# Shaping a nanobody against a bacterial oxidoreductase

The starting design is a nanobody that sits against strands and neighbouring loops of its target, a bacterial oxidoreductase.

Target sequence: MLGEGLAGSTGPEEHGALSGGPRHGRPEATNREATMATTHVDLRSMPGTQAATGWAGGHTVTVDRAVGVAGGAGLGFNGGQLLALAIGGCFCNDLHYTAHAMGVILTEVSVSVEVDFIGDPLMATGARLTAQVSALPRDVDIEDLINQAFAVSTVGNSLRRGVHVELAAA

Starting nanobody: QVQLQESGGGLVEAGGSLRLSCLGSGLISSFKLVGWFRQAPGKEREFVASIRTSDGGANYADSVKGRFTISRDNAKNTVYLQMSSLKPEDTAVYYCAGVKTMYNQVWGQGTQVTVSS

A model of the two together, with the target as the first chain:
């Protein structure tokens, strides 16, 4: 469940819709249109390194391997760290979505994620998430809030059910 | 360097049980994670179960949940895989693996489990 609100919202290109004078077009995003079903990320090599920059809209991360691991220089997250970050980041947002639905304000959120990796090829075999959360009003059942957020967490639920991944033809 | 040796494989009828053992030549607690994998002829090696040495937390492949149990006995320096309600699909060579770091794993040589119907 992504509560990002608005989908699709770039103002459409309309043939002949623009008039001379001040800009009249506005992006016409609505909350329902903002719920596009597909998330897109691109990665490109950083020149002079074996690292890559990943892009999602206006956000970036750097990906690499640890220093000395198959030519890695430690310039960014490795894949296992990104998986842990996806689990934890989604959950951080789910805590706020849950709090918003309950009329509650979170004053502190701290999340830790551990992911176990074993095998050849190496694969994730389990993950453990812990959270410390403070909220107002102070009589909120924090444990219940955490459990509700965990139950609806998109990344967590996707991993529990399994996600098909394939290499497509270029 | 700690080495791992599997034992306890054999021939068993469908519905039966076996217990596999993974014995370390040194302390198994030196691994952060110990796991079992299996490989059937012509198939890729697949994850079966794992146990964290720090707290005993276990994870299982969906295909074995409720039928297999991984456990550790520190006094015997051994990790066990108790297999119950065995099916012909469980026929495979079973491997024990221990993880020191993500990129430093130790593997045993495997033990054959054959489930007949």
């Amino acid at each position: 469940m992504l509560g990002e609100g608005l989908a699709g919202s770039t103002g459409p290109e309309e043939h002949g819709a623009l008039s001379g004078g001040p800009r009249h077009g506005r992006p016409e995003a609505t909350n329902r249109e903002a719920t596009m079903a597909t998330t897109h990320v691109d990665l490109r090599s950083m020149p002079g390194t074996q690292a890559a920059t990943g892009w999602a809209g206006g956000h970036t991360v750097t990906v690499d391997r640890a220093v000395g691991v198959a030519g890695g220089a430690g310039l960014g997250f490795n894949g296992g760290q990104l998986l842990a970050l996806a689990i934890g980041g989604c959950f951080c947002n789910d805590l706020h979505y849950t709090a918003h639905a309950m009329g509650v304000i979170l004053t502190e959120v701290s999340v830790s994620v551990e992911v176990d990796f074993i095998g050849d090829p190496l694969m994730a075999t389990g993950a453990r998430l812990t959270a410390q959360v403070s909220a107002l009003p102070r009589d909120v059942d924090i444990e219940d809030l955490i459990n509700q957020a965990f139950a609806v967490s998109t990344v967590g639920n996707s991993l529990r059910r399994g996600v098909h991944v394939e290499l497509a033809a270029a | 360097q700690v080495q791992l040796q599997e034992s306890g494989g054999g021939l068993v009828e469908a519905g039966g049980s076996l217990r596999l053992s993974c014995l370390g030549s040194g302390l198994i607690s030196s691994f952060k994670l110990v796991g079992w994998f299996r490989q059937a002829p012509g198939k890729e090696r697949e994850f079966v179960a794992s146990i964290r040495t720090s707290d005993g937390g276990a994870n299982y492949a969906d295909s074995v949940k409720g039928r297999f149990t991984i456990s550790r006995d520190n006094a015997k320096n051994t990790v066990y895989l108790q297999m119950s309600s065995l099916k012909p699909e469980d026929t495979a060579v079973y491997y024990c693996a221990g993880v020191k770091t993500m990129y430093n794993q130790v593997w045993g040589q495997g033990t054959q489990v054959t489930v007949s119907s």

Numbering is sequential along each chain, not by an antibody scheme. The nanobody's Leu33, Phe37, Phe47 and Val99 gather around target Ile118. In CDR2, Arg52 forms a salt bridge with target Asp116, while in CDR3, Gln105 hydrogen-bonds to the backbone of target Gly119.

All structures and changes in binding are computed predictions, unconfirmed by measurement. Each step is compared with the parent, the best design so far.

## 1. Position 103

Histidine in place of Tyr103, in CDR3, is predicted to leave binding about the same. Tyrosine rests against target Val69, whereas histidine only grazes it, suggesting that this contact contributes little. The parent keeps tyrosine.

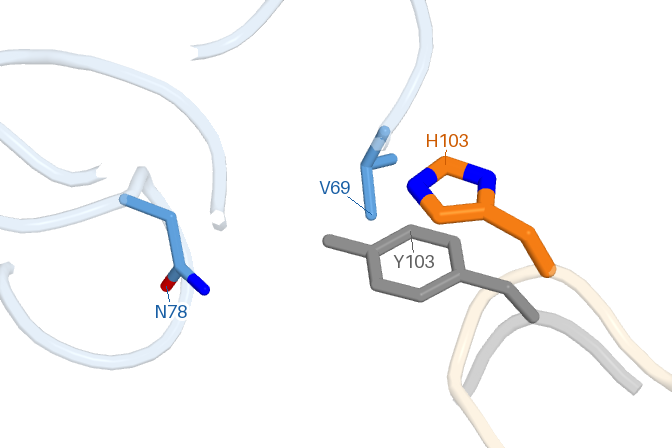
Histidine (orange) in place of Tyr103 (gray), with target Val69 and Asn78 (blue). In every panel, a dashed line is a polar contact in that particular model; only those that persist from model to model count as bonds in the text.

## 2. Positions 33 and 99

Isoleucine in place of Leu33 in CDR1, together with arginine in place of Val99 in CDR3, is predicted to improve binding. Ile33 keeps leucine's contacts with target Asp116 and Ile118. Arg99 touches Ile118 as valine does and adds a hydrogen bond to the backbone of target Phe117. That bond may help, but neither swap is tested alone. Both carry forward.

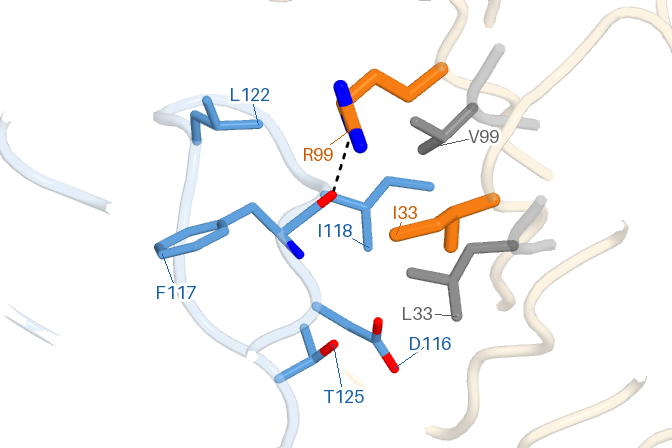
Isoleucine and arginine in place of Leu33 and Val99, with target Asp116, Phe117 and Ile118.

## 3. Position 105

Arginine in place of Gln105 is expected to reduce affinity sharply. Glutamine lies against target Gly119 and bonds to its backbone, while the variant cannot be placed reliably. A longer, charged side chain may not suit such a close approach.

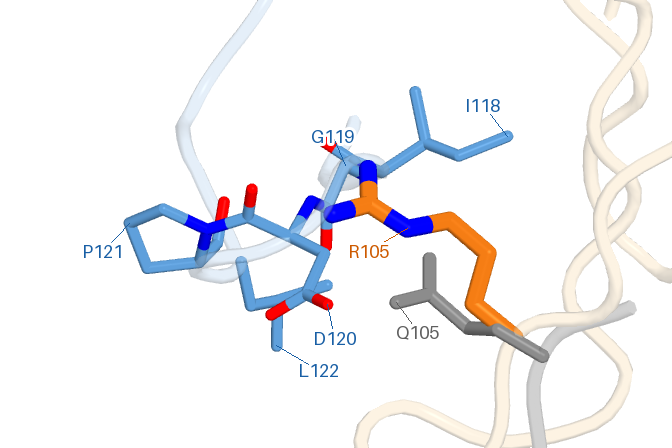
Arginine in place of Gln105, overlaid on the parent's pose, with target Gly119 and Asp120.

## 4. Position 59

Isoleucine in place of Asn59, in CDR2, comes out behind in the prediction. Asparagine hydrogen-bonds to target Asp116 and touches Thr125 and Gly126. Isoleucine, whose side chain cannot hydrogen-bond, keeps only the Gly126 contact, which plausibly explains the decline.

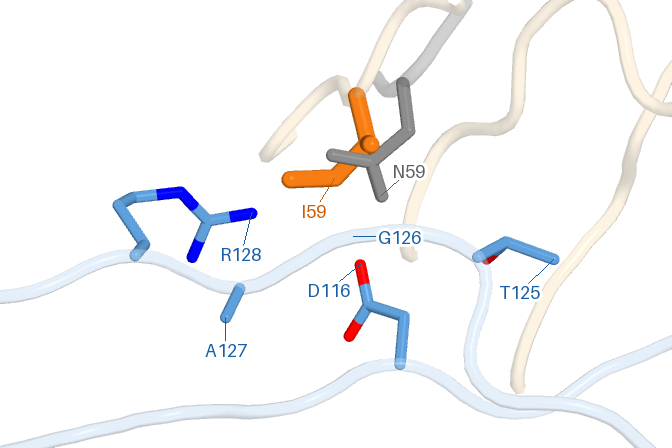
Isoleucine in place of Asn59, with target Asp116, Thr125 and Gly126.

## 5. Positions 33 and 59

With histidine in place of Ile33 and arginine in place of Asn59, the nanobody is much less likely to bind, by the model. Both parent residues meet target Asp116, but the variant has no dependable binding orientation. The larger side chains may crowd this area, though their effects cannot be separated.

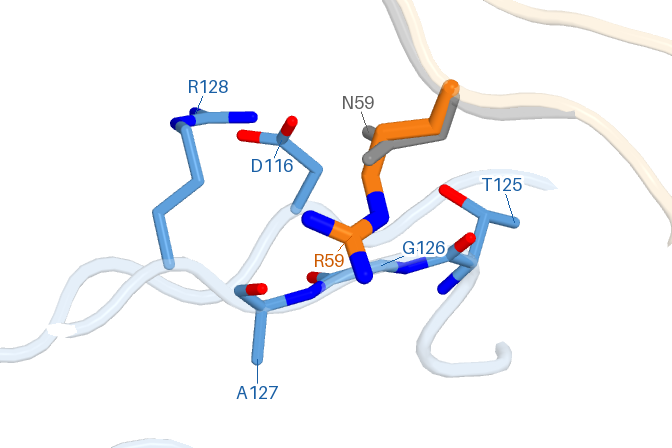
Arginine in place of Asn59, overlaid on the parent's pose, with target Asp116, Thr125 and Arg128.

## 6. Position 33

Threonine in place of Ile33 is predicted to impair binding. It still touches target Ile118 but no longer reaches Asp116. Threonine branches like isoleucine yet is shorter and more polar, so it probably fills this space less well.

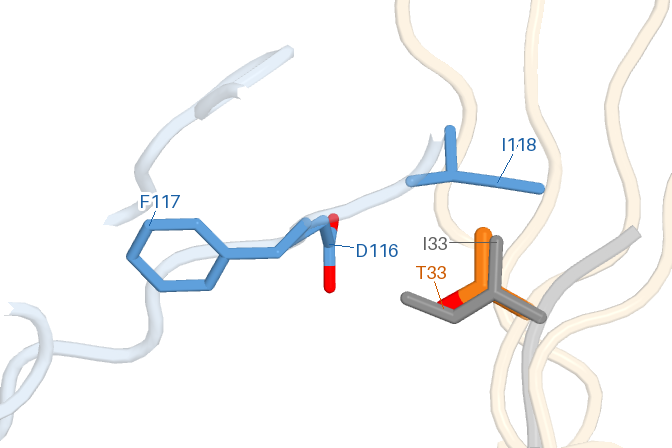
Threonine in place of Ile33, with target Asp116, Phe117 and Ile118.

## 7. Positions 33 and 105

A design with valine in place of both Ile33 and Gln105 is expected to be a far weaker binder. Its position on the target is uncertain. Valine is shorter than isoleucine and cannot reproduce glutamine's hydrogen bond to target Gly119, so either swap could contribute.

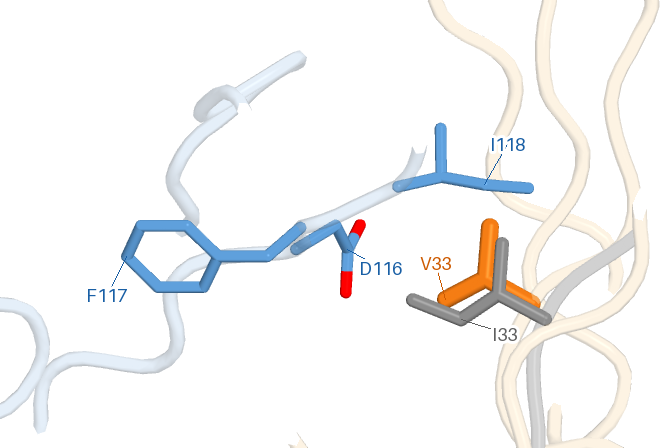
Valine in place of Ile33, with target Asp116, Phe117 and Ile118.

## 8. Position 52

Tryptophan in place of Arg52 is predicted to impair binding severely. In the parent, arginine forms salt bridges with target Glu114 and Asp116, despite the target's positive Arg128 nearby. No convincing complex emerges with tryptophan, probably because a neutral ring cannot replace that charge pairing.

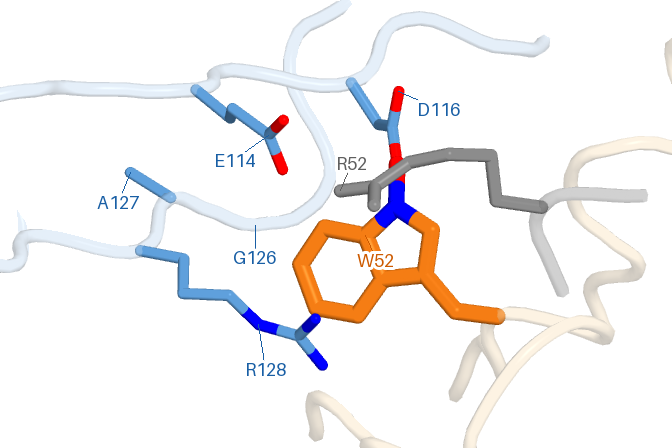
Tryptophan in place of Arg52, with target Glu114, Asp116 and Arg128.

## 9. Position 50

Histidine in place of Ser50, in CDR2, comes out about level in the prediction. Serine hydrogen-bonds to target Thr125, while histidine touches and bonds to both Thr125 and Asp116. Meanwhile, nanobody Asn59 trades its Asp116 bond and Thr125 packing for a bond to the Thr125 backbone. Gains and losses may cancel, and the parent is unchanged.

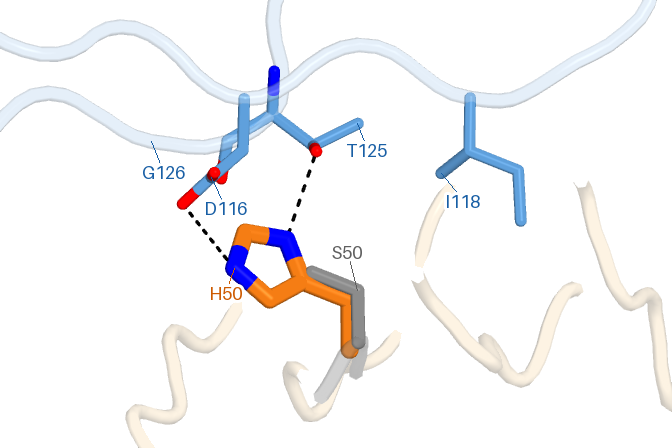
Histidine in place of Ser50, with target Asp116 and Thr125.

## 10. Position 52

Tyrosine in place of Arg52 is expected to reduce affinity greatly. The model again finds no trustworthy arrangement. Tyrosine's hydroxyl can donate a hydrogen bond, but target Glu114 and Asp116 appear to need a positive partner.

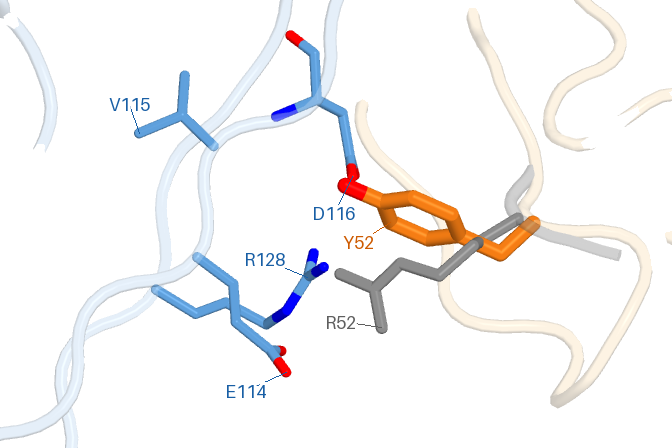
Tyrosine in place of Arg52, overlaid on the parent's pose, with target Glu114 and Asp116.

## 11. Position 50

Aspartate in place of Ser50 is expected to enhance affinity. It preserves the hydrogen bond to target Thr125 and adds packing against Thr125 and Ile118. Nanobody Asp55 also no longer sits near the like charge of target Glu114. The contacts do not settle which change, if either, matters. Asp50 joins the parent.

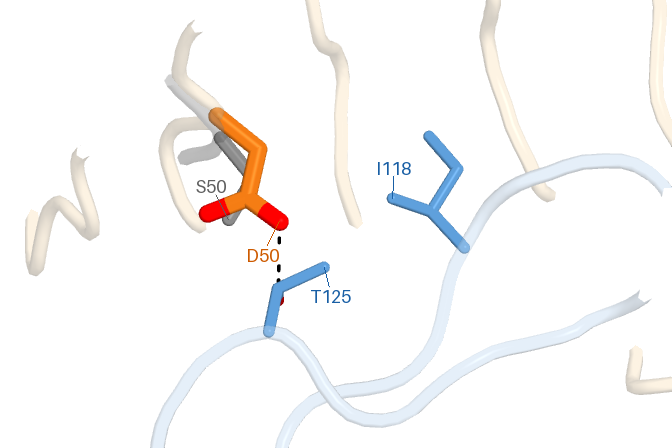
Aspartate in place of Ser50, with target Ile118 and Thr125.

## 12. Position 57

Tryptophan in place of Gly57, in CDR2, comes out ahead in the prediction. Glycine makes no consistent contact, whereas the broad indole ring covers target Asp116, Gly126, Ala127 and Arg128. Nanobody Asp55 gains a salt bridge to Arg128, while Asn59 loses its bond to Asp116. The added packing and charge pairing likely outweigh that loss, and Trp57 is kept.

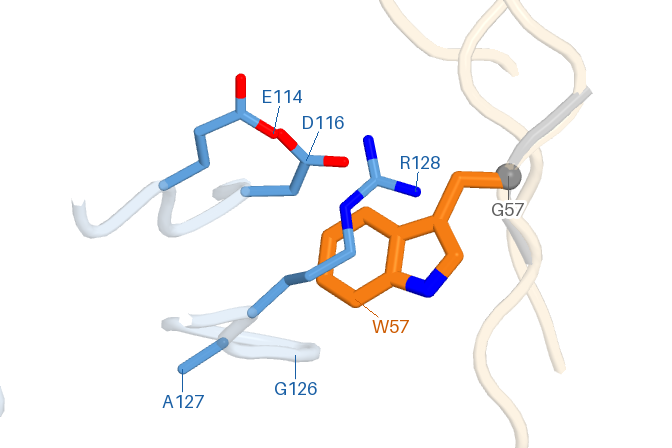
Tryptophan in place of Gly57, with target Asp116, Gly126, Ala127 and Arg128.

## 13. Positions 57 and 99

Asparagine in place of Trp57, combined with tyrosine in place of Arg99, falls far behind in the prediction. Asn57 touches only target Arg128, and nanobody Asp55 loses its salt bridge. Tyr99 stays against target Ile118 but bonds to the backbone of Gly119 instead of Phe117, while nanobody Gln105 loses its hold on Gly119. New packing by nanobody Phe47 and Tyr103 apparently fails to compensate. Either swap, or both, may be responsible.

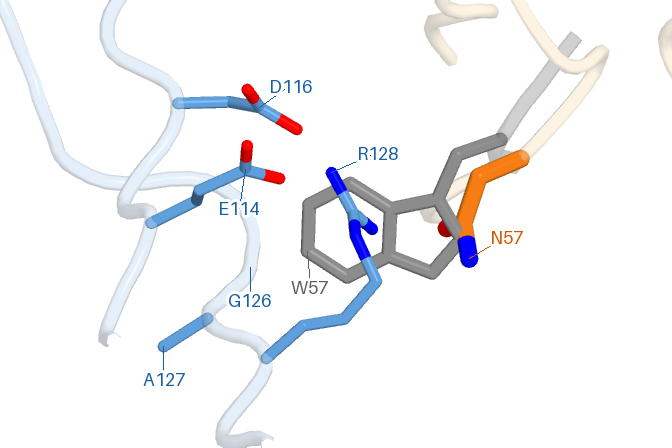
Asparagine in place of Trp57, with target Asp116, Gly126 and Arg128.

## 14. Positions 59 and 98

Glutamine in place of Asn59, with isoleucine in place of Gly98 in CDR3, makes binding much less likely, by the model. In the parent, Asn59 rests on target Thr125 and Gly126, and Gly98 just brushes Ile118. Added bulk may disturb the fit, but without a reliable structure the cause stays open.

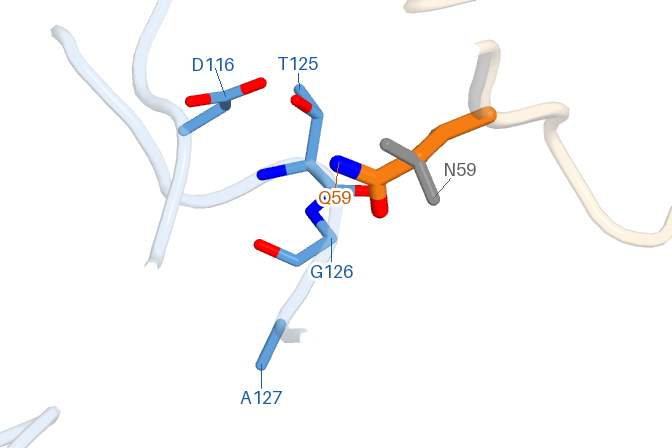
Glutamine in place of Asn59, overlaid on the parent's pose, with target Thr125 and Gly126.

## 15. Position 99

Lysine in place of Arg99 is predicted to impair binding. It keeps the positive charge, the bond to the target's Phe117 backbone and the Ile118 contact, and even adds packing against Phe117 and Leu122. The contacts do not explain this result.

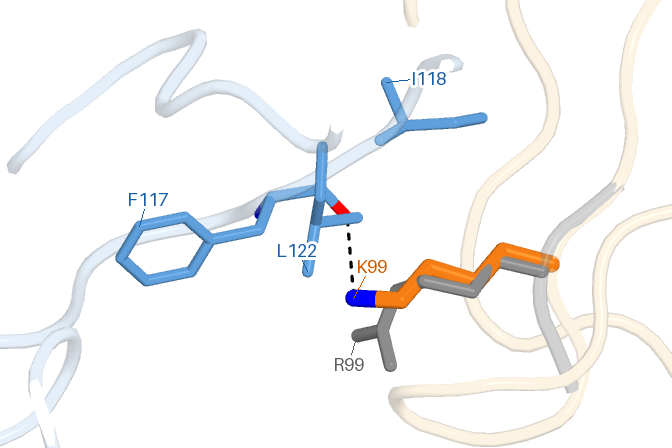
Lysine in place of Arg99, with target Phe117, Ile118 and Leu122.

## 16. Position 50

Asparagine in place of Asp50 leaves expected affinity about unchanged. The hydrogen bond to target Thr125 survives, while packing against Ile118 and Thr125 disappears. Neither that packing nor the negative charge therefore seems essential. The parent retains aspartate.

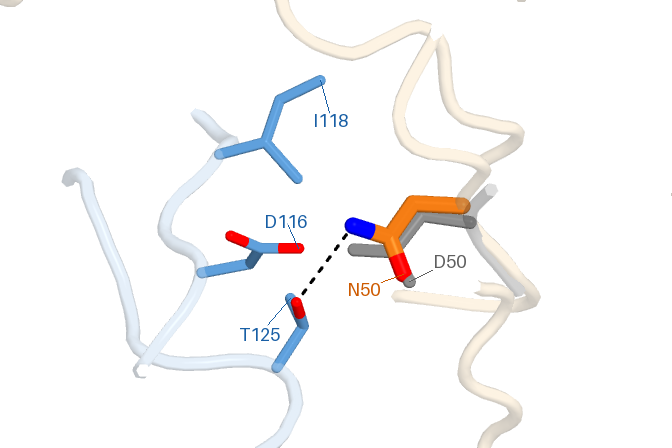
Asparagine in place of Asp50, with target Asp116, Ile118 and Thr125.

## 17. Position 57

With glutamate in place of Trp57, the nanobody is expected to be a weaker binder. Glutamate touches target Arg128 and forms a salt bridge with it, but nanobody Asp55 loses its own. Packing against target Asp116, Gly126 and Ala127 also goes, although nanobody Asn59 regains its Asp116 bond. Broad coverage seems worth more here than a relocated salt bridge.

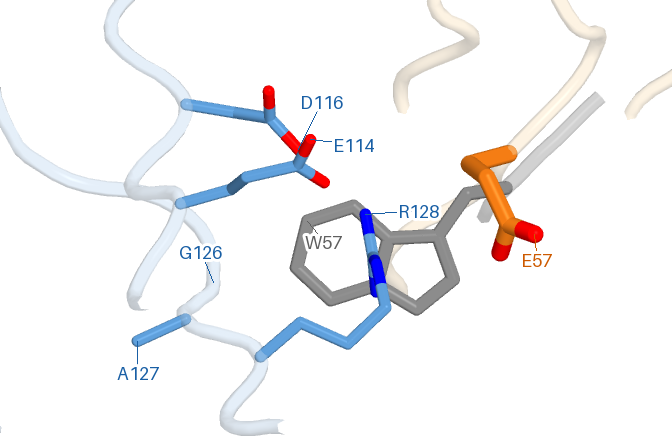
Glutamate in place of Trp57, with target Asp116, Gly126, Ala127 and Arg128.

## 18. Position 97

Tryptophan in place of Ala97, at the base of CDR3, is predicted to impair binding greatly. Alanine only skims target Ile118, and the variant has no well-defined placement. There may be too little room for a large ring.

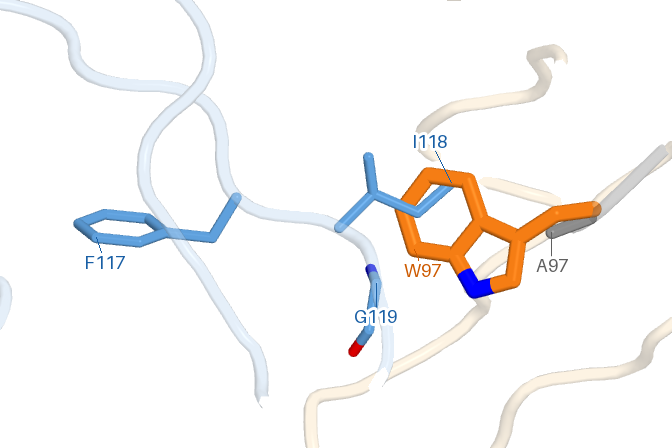
Tryptophan in place of Ala97, overlaid on the parent's pose, with target Phe117, Ile118 and Gly119.

## The resulting design

The best design comes from step 12 and carries Ile33, Asp50, Trp57 and Arg99. It is expected to be a much stronger binder than the starting nanobody, though its interface is modelled with only moderate confidence.

Final sequence: QVQLQESGGGLVEAGGSLRLSCLGSGLISSFKIVGWFRQAPGKEREFVADIRTSDGWANYADSVKGRFTISRDNAKNTVYLQMSSLKPEDTAVYYCAGRKTMYNQVWGQGTQVTVSS

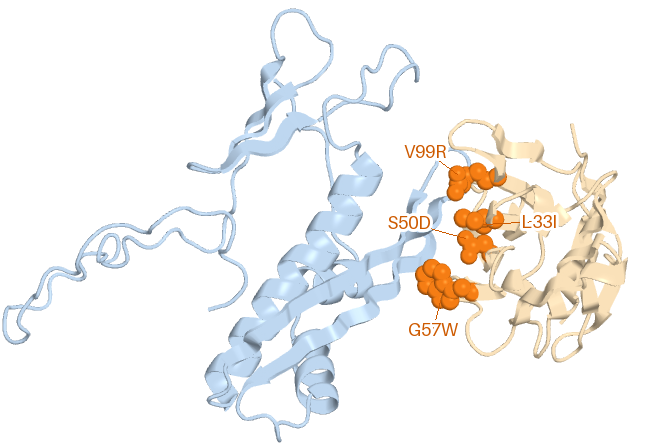
The final complex, with the target pale blue, the nanobody pale orange and side chains that differ from the start as orange spheres.

## What this target wants

The predictions favor a binder that surrounds target Ile118 and hydrogen-bonds to the backbone on either side. Nanobody Ile33 and Phe37 supply nonpolar packing, while Arg99 and Gln105 bond to target Phe117 and Gly119, respectively.

In CDR2, they favor positive Arg52 facing target Glu114 and Asp116, and a broad aromatic ring at 57 spanning target Asp116 and Gly126 through Arg128. Compact polar side chains suit the nearby positions: asparagine at 59, and aspartate or asparagine at 50, bonding to target Thr125.

Swaps to avoid in the binder, by these predictions, are aromatic rings at 52, threonine at 33, glutamate at 57, isoleucine at 59, tryptophan at 97, arginine at 105 and even the seemingly conservative lysine at 99.